Target, a DUF695 domain-containing protein from Cytophagales: MSYDFAIVGGTFNSYTFQTANLIVYEVKFKPTPYLFGESSSFAPHVYEFSIIVANNPTAANPAFDDRTSHTIAAIFTSFFNRSDELIIIYICDSSDGRQLTRKRKFNSWFYSFVDEDFVKYDDILRDVNGEKYPVALILKEQNPYKAQIISEFIALIGGYNVGK

Starting design, an 82-residue minibinder: MSKKEEALKLLKQIIEIAKEIGDEELVKDAEEVYEEAKKVDESEEEILEMIVLELEDIKETQPKVPVRARFFLRAGKKFLRQ

Predicted complex (target, then binder):
């Protein structure tokens, strides 16, 4: 079962919901058509997906319960129902140094709750100290740009990591 | 205020935040985008609106996720150069 969520919309195509313990999440699909740098037919379909804790009145780090997981999956599916051409970039939150833990939780969520029609390709951004920051490319299996986007994603992350 | 002026103001703010936290790589990346943004003609409204949107997002998140900020700034730099 999912929580009720509100469609906020706006430039970031955002959604919000509140959990039973009063944590407020914002889920955003930010347009990033410039991200691959060169003019391409898929550029208008590129978005960054992010999950933000907008308010947490509890004393603890938020736990990702099943109801929250179902809600985020429903939001994700709702956004993707518009087109088979949508392309998602996800960058794990690294603000508290727990980005590898967040990667594992995101992967668990993705493979447990997201429709098998979606595929995910993982990679790593590295900082100057060698710290790892997980990123993912997510799209539908039938996306007409799938092969091109995977190639461009590999090039994008590789270029960042060699200092380009 | 024009979109170009708005973009340049946001970049100056990001540069100041980066200096306050001591992230020299973020300062360099933001300064490089600033120089590229100065070259954009004010008539390029779609480009400028896109960049303003990204810069607002970076400013909101920058203290928490510096690698994400640098990633998008470098992508923005390449975009503006083409």
């Amino acid at each position: 079962m999912s929580y009720d969520f509100a469609i906020v919309g706006g430039t970031f195509n955002s959604y919000t919901f509140q959990t039973a313990n009063l944590i407020v999440y914002e889920v955003k699909f930010k347009p990033t058509p410039y991200l691959f740098g060169e003019s391409s037919s898929f550029a208008p379909h590129v978005y960054e997906f992010s999950i933000i804790v907008a308010n947490n009145p509890t004393a603890a780090n938020p736990a990702f319960d099943d109801r929250t997981s179902h809600t985020i999956a429903a939001i994700f599916t709702s956004f993707f129902n518009r087109s088979d051409e949508l392309i998602i970039i996800y960058i794990c939150d690294s603000s508290d140094g727990r980005q590898l833990t967040r990667k594992r939780k995101f992967n668990s969520w993705f493979y447990s709750f997201v429709d098998e029609d979606f595929v995910k390709y993982d990679d790593i951004l590295r900082d100057v100290n060698g710290e790892k920051y997980p990123v993912a490319l997510i799209l539908k299996e039938q996306n007409p740009y799938k092969a091109q986007i995977i190639s461009e994603f590999i090039a994008l992350i590789g270029g960042y990591n060699v200092g380009k | 205020m024009s979109k170009k002026e708005e973009a340049l103001k946001l970049l100056k703010q990001i540069i100041e935040i980066a200096k306050e936290i001591g992230d020299e790589e973020l300062v360099k990346d933001a300064e490089e985008v600033y120089e590229e943004a100065k070259k954009v003609d004010e008539s390029e409204e779609e480009i400028l609106e896109m960049i303003v949107l990204e810069l607002e997002d970076i400013k909101e998140t920058q203290p928490k996720v510096p690698v994400r900020a640098r990633f998008f700034l470098r992508a923005g730099k390449k975009f503006l150069r083409q």

The site combined a target loop (T32 to S39), strand residues including K30, E48, I91 and L125, a loop at C92 to S95, and a helix bearing L156 and Y160. The binder met it mainly with helices 3 and 4. All structures and binding outcomes here were computed, not measured.

Trial 1 combined E54->I and R74->W. In helix 3, E54 had made a salt bridge with target K30 and a hydrogen bond to Y34, while R74 in helix 4 lay against target Y160. After these edits, the binder was predicted to bind as before, and the working design stood. I54 kept only nonpolar contact with target Y34, and W74 spread over target L156, G159 and Y160, possibly offsetting the lost polar bonds.

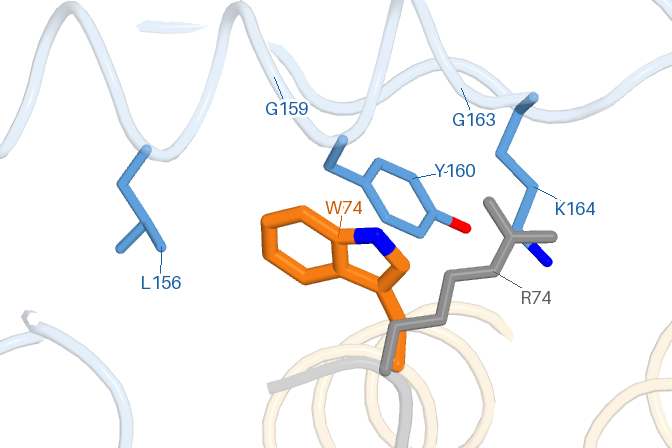
R74->W near target L156, G159 and Y160, with the old side chain gray, the new one orange and target residues blue. Dashes in these pictures mark polar contacts in a single prediction; some don't hold up in repeat predictions, and the text doesn't count them.

Trial 2 made E54->R alone, reversing the charge facing target K30. The computed binding call was no change, and the edit was not kept. R54 still hydrogen-bonded to target Y34 and paired with target E48 instead, suggesting that either charge could find a partner here.

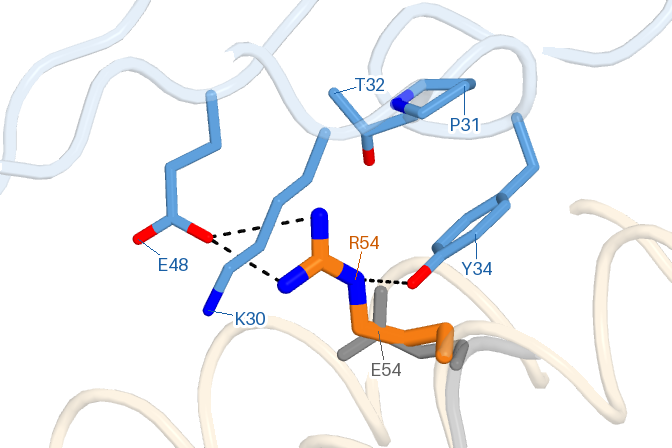
E54->R with target K30, Y34 and E48.

Trial 3 made R70->Y in helix 4, where the arginine had only grazed target D127, V128 and Y160. The variant was predicted to bind far less strongly than the working design. It could not be placed reliably, and the sparse original contacts did not explain so large a loss.

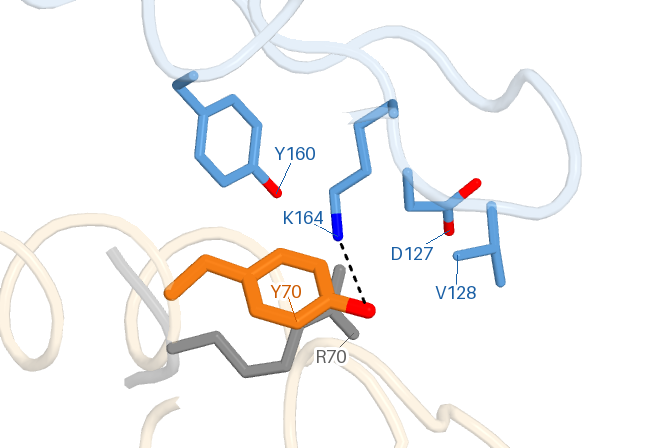
R70->Y with target D127, V128 and Y160.

Trial 4 paired R70->V, at the same position, with Q82->T at the binder's C-terminus, which had brushed target G37, E38 and S39. The pair was predicted to be unfavorable for binding. Placement was again uncertain. A long polar side chain at 70 may have mattered, although Q82->T could have contributed.

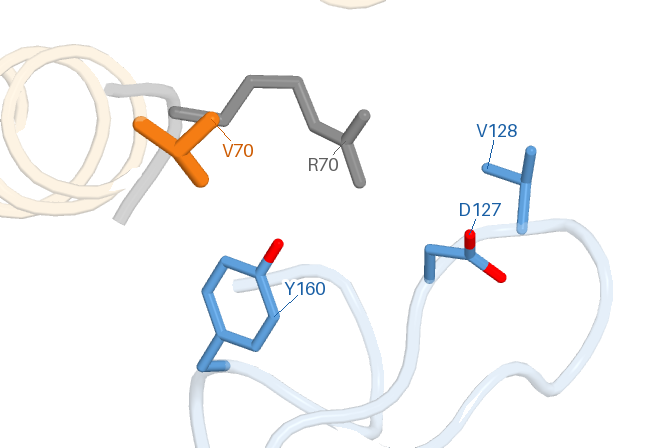
R70->V, laid onto the earlier design's pose, with target D127, V128 and Y160.

Trial 5 combined E24->K and G76->W. E24 in helix 2 had no lasting target contact, and G76 in helix 4 scarcely reached target Y34. This variant was predicted to be the stronger binder and became the working design. K24 remained off the interface, whereas W76 rested on target Y34. Added aromatic contact was a plausible cause, but neither edit was tested alone.

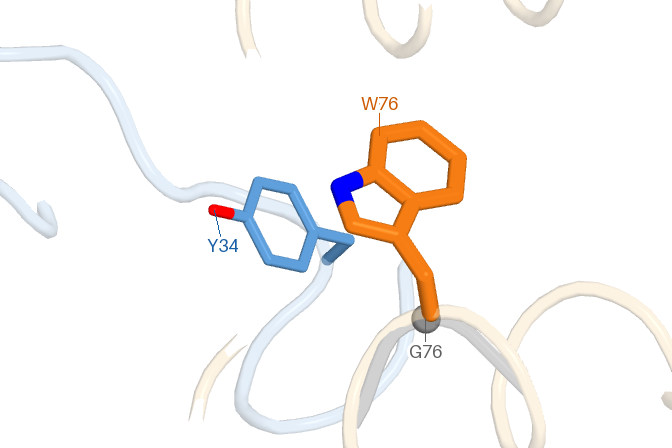
G76->W with target Y34.

Trial 6 made L53->Y and V67->M. L53 in helix 3 had touched target T11 and F12, and V67 in helix 4 sat on target L125, D127 and Y133. With these edits, the binder was expected to bind more loosely. Both kept their partners and M67 also reached target Y160, but binder V65 and R68 lost contact with target D93. The extra bulk may have displaced the binder from that loop.

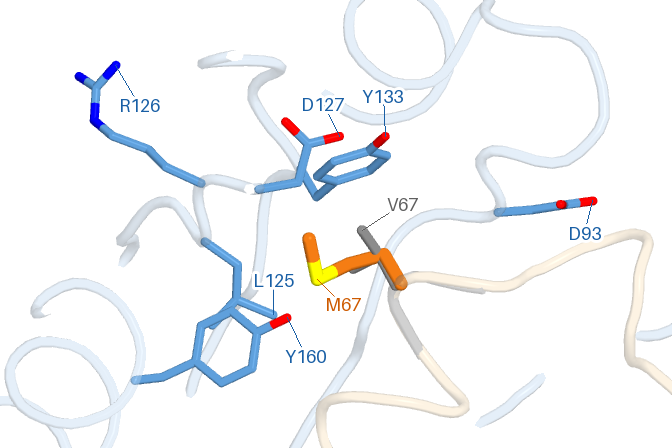
V67->M with target D93, L125, D127, Y133 and Y160.

Trial 7 made V65->N in the binder loop before helix 4, where valine had lain against target D93, S94 and S95. The computed call was a gain, and the edit joined the working design. N65 hydrogen-bonded to target S94 and the backbone of C92, and binder R70 gained a hydrogen bond to target Y160. A small amide probably suited this polar loop better than a hydrocarbon.

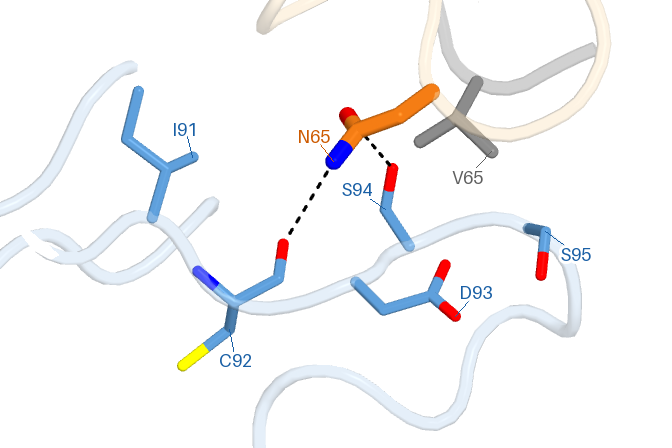
V65->N with target C92, D93, S94 and S95.

Trial 8 combined N65->Y and R70->M, replacing the residues bonded to target C92, S94 and Y160. The variant was predicted to bind less strongly than the working design. Y65 hydrogen-bonded to target D93 instead, M70 hardly reached target Y160, and binder R74 lost its bonds to the backbone of target Y160 and G163. Either edit could have been responsible.

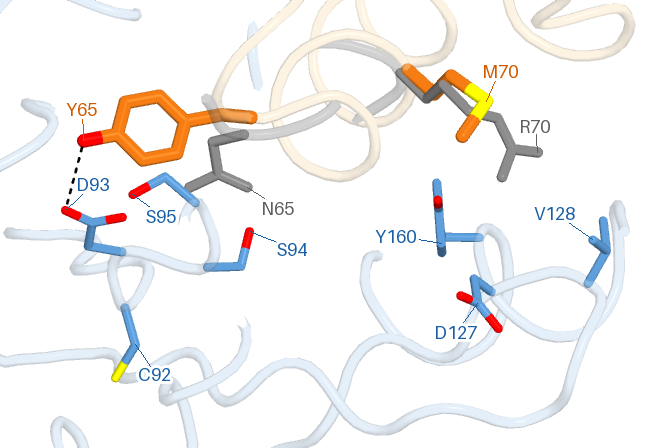
N65->Y and R70->M with target C92 to S95 and Y160.

Trial 9 made F72->Y and R74->Q in helix 4. F72 had nestled among target T32, Y34, L35, E48 and I91, and R74 had bonded to the backbone of target Y160 and G163. The pair was predicted to be unfavorable. Y72 kept its neighbors and added a hydrogen bond to target E48, while Q74 lost the backbone bonds. That loss, or the cost of burying a hydroxyl, may have outweighed the new bond.

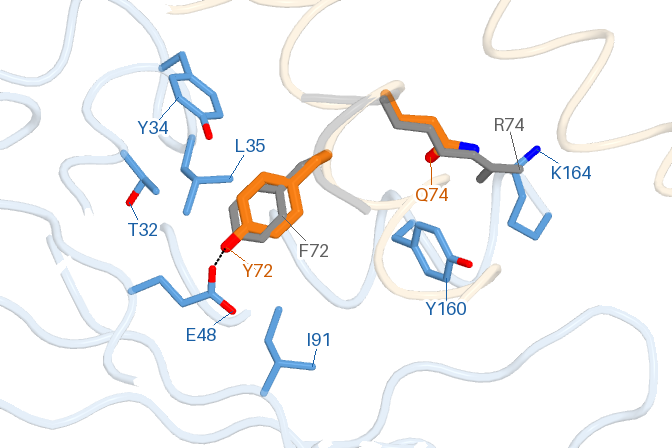
F72->Y and R74->Q with target Y34, L35, E48, I91 and Y160.

Trial 10 combined L53->E and F71->L. L53 had touched target T11, and F71 in helix 4 had occupied a hydrophobic patch of target L35, I91, L125, L156, I157 and Y160. The variant was predicted to be an equally good binder and was not kept. E53 made only glancing contact, and L71 retained the patch except for target I91 and I157. Leucine appeared sufficient there, although opposing effects could have cancelled.

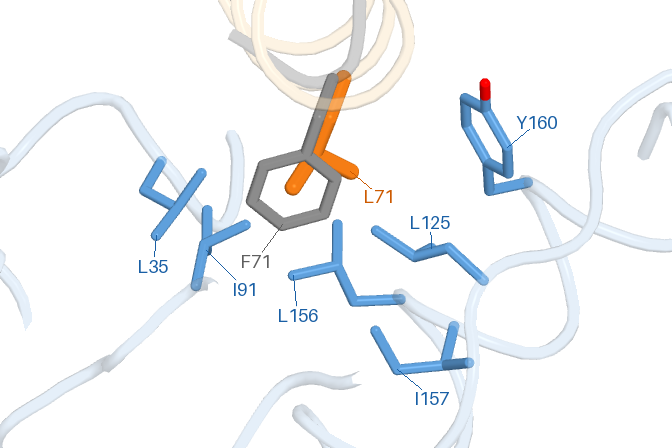
F71->L with target L35, I91, L125, L156, I157 and Y160.

Trial 11 made E54->D and F79->W. E54 had engaged target K30 and Y34, and F79 in helix 4 had rested on target Y34 and E38. After these edits, the binder was expected to bind as before, so the working design stood. D54 preserved the salt bridge and hydrogen bond, and W79 touched target Y34 and G37. Both replacements conserved the original chemistry, which probably explained the tolerance.

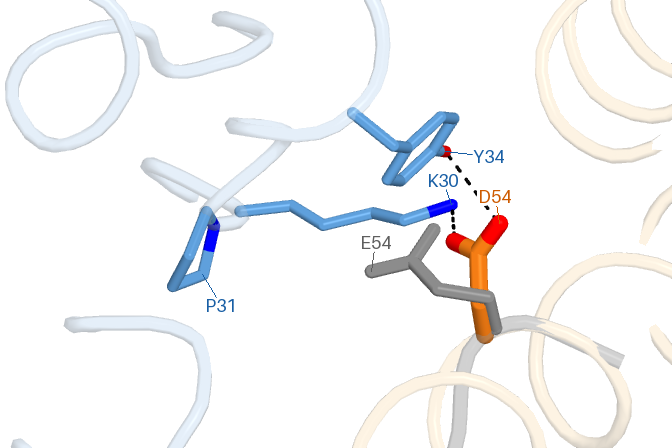
E54->D with target K30, P31 and Y34.

Trial 12 paired E25->N, at a helix 2 contact with target V128, with F72->S, in the pocket between target Y34, L35 and I91. The computed call was a large loss. N25 hardly reached target V128, and S72 only skimmed target Y34. An emptied pocket was the likelier cause, though the edits were not separated.

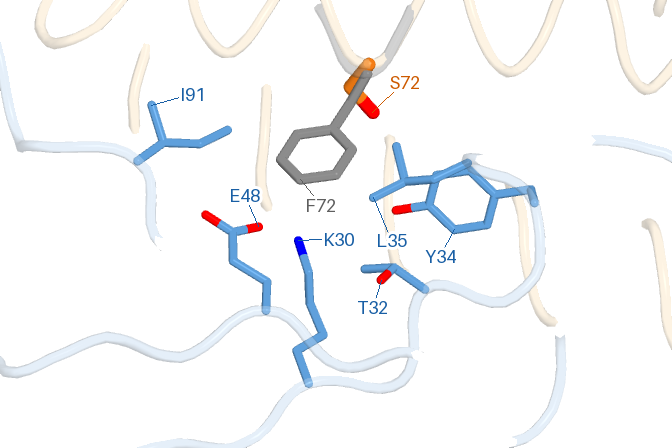
F72->S with target T32, Y34, L35, E48 and I91.

Trial 13 combined D57->K and R74->M. D57 in helix 3 had paired with target K30 while lying near the like-charged E48, and R74 had bonded to the target helix backbone. The variant was predicted to bind less strongly than the working design. K57 formed a salt bridge with target E48 and a hydrogen bond to target S50, but M74 kept only nonpolar contact with target Y160. The new bonds apparently did not compensate for those surrendered.

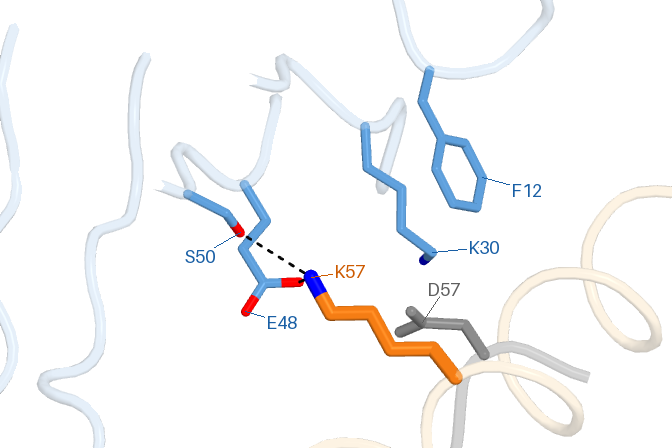
D57->K with target F12, K30, E48 and S50.

Trial 14 made F72->I and F79->L, replacing the ring in the target T32, Y34, L35, E48 and I91 pocket and the ring on target Y34 and E38. The pair was predicted to be strongly unfavorable. L79 kept its partners, but I72 touched only target Y34. As with serine, this suggested that position 72 needed the reach of an aromatic ring, and that hydrophobicity alone was insufficient.

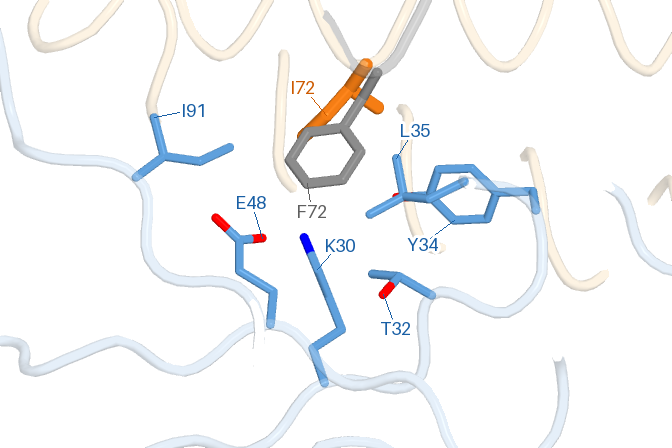
F72->I with target T32, Y34, L35, E48 and I91.

Trial 15 made W76->Y, where the indole had lain on target Y34. The variant was predicted to be the weaker binder. Y76 still touched target Y34 and added a hydrogen bond to it. This single edit showed that the position mattered, probably through the broader surface of tryptophan.

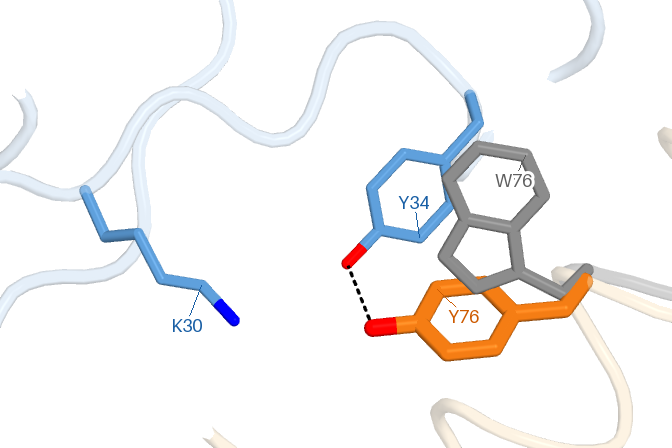
W76->Y with target K30 and Y34.

Trial 16 combined I51->L and F71->L. I51 in helix 3 had no persistent target contact, and F71 lay in the patch around target L125, L156 and Y160. After these edits, the binder was predicted to bind tighter, and both were kept. L51 stayed off the interface and L71 again gave up target I91 and I157, while binder M50, V67 and K78 gained contact with target Y34, Y160 and G37, respectively. The helices may have settled differently, but neither edit could be credited alone.

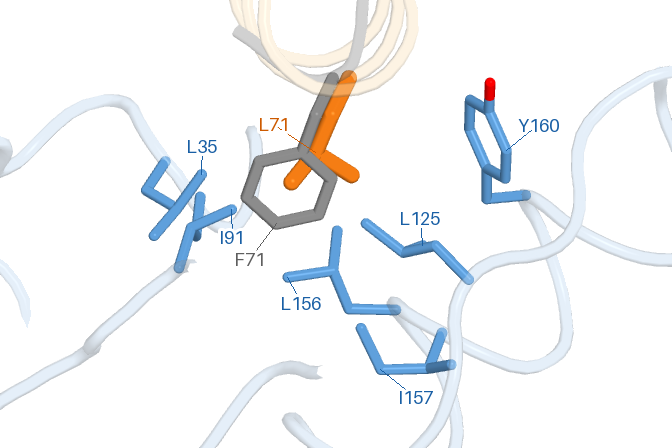
F71->L with target L35, I91, L125, L156, I157 and Y160.

The best design overall carried E24->K, I51->L, V65->N, F71->L and G76->W. It had a confidently modelled interface and was predicted to bind far better than the start.

Final design: MSKKEEALKLLKQIIEIAKEIGDKELVKDAEEVYEEAKKVDESEEEILEMLVLELEDIKETQPKNPVRARLFLRAWKKFLRQ

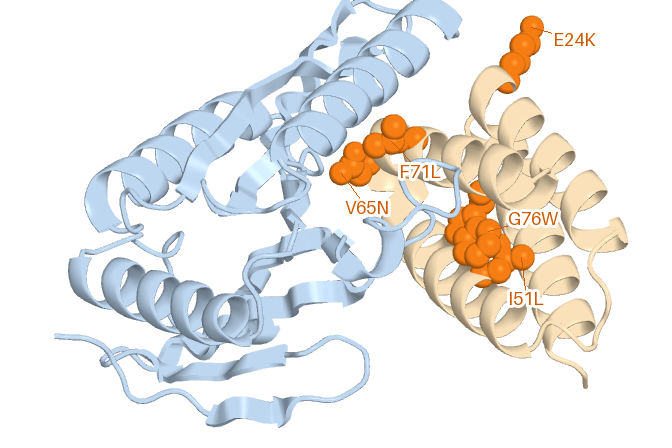
The final complex, with the target pale blue, the binder pale orange and side chains that differ from the start as orange spheres.

The predictions favored a hydrophobic face on binder helix 4, with phenylalanine at 72 between target Y34, L35 and I91, tryptophan at 76 on target Y34, and leucine or phenylalanine at 71 against target L125, L156 and Y160. At the polar edge they favored asparagine at binder 65, bonded to target S94. Binder 54 tolerated either charge, and the acid at 57 remained paired with target K30. The predictions argued against tyrosine at 70 or 76 and, from paired edits only, against a nonaromatic residue at 72, other replacements of R70, added bulk at 53 and 67, and glutamine or methionine at 74.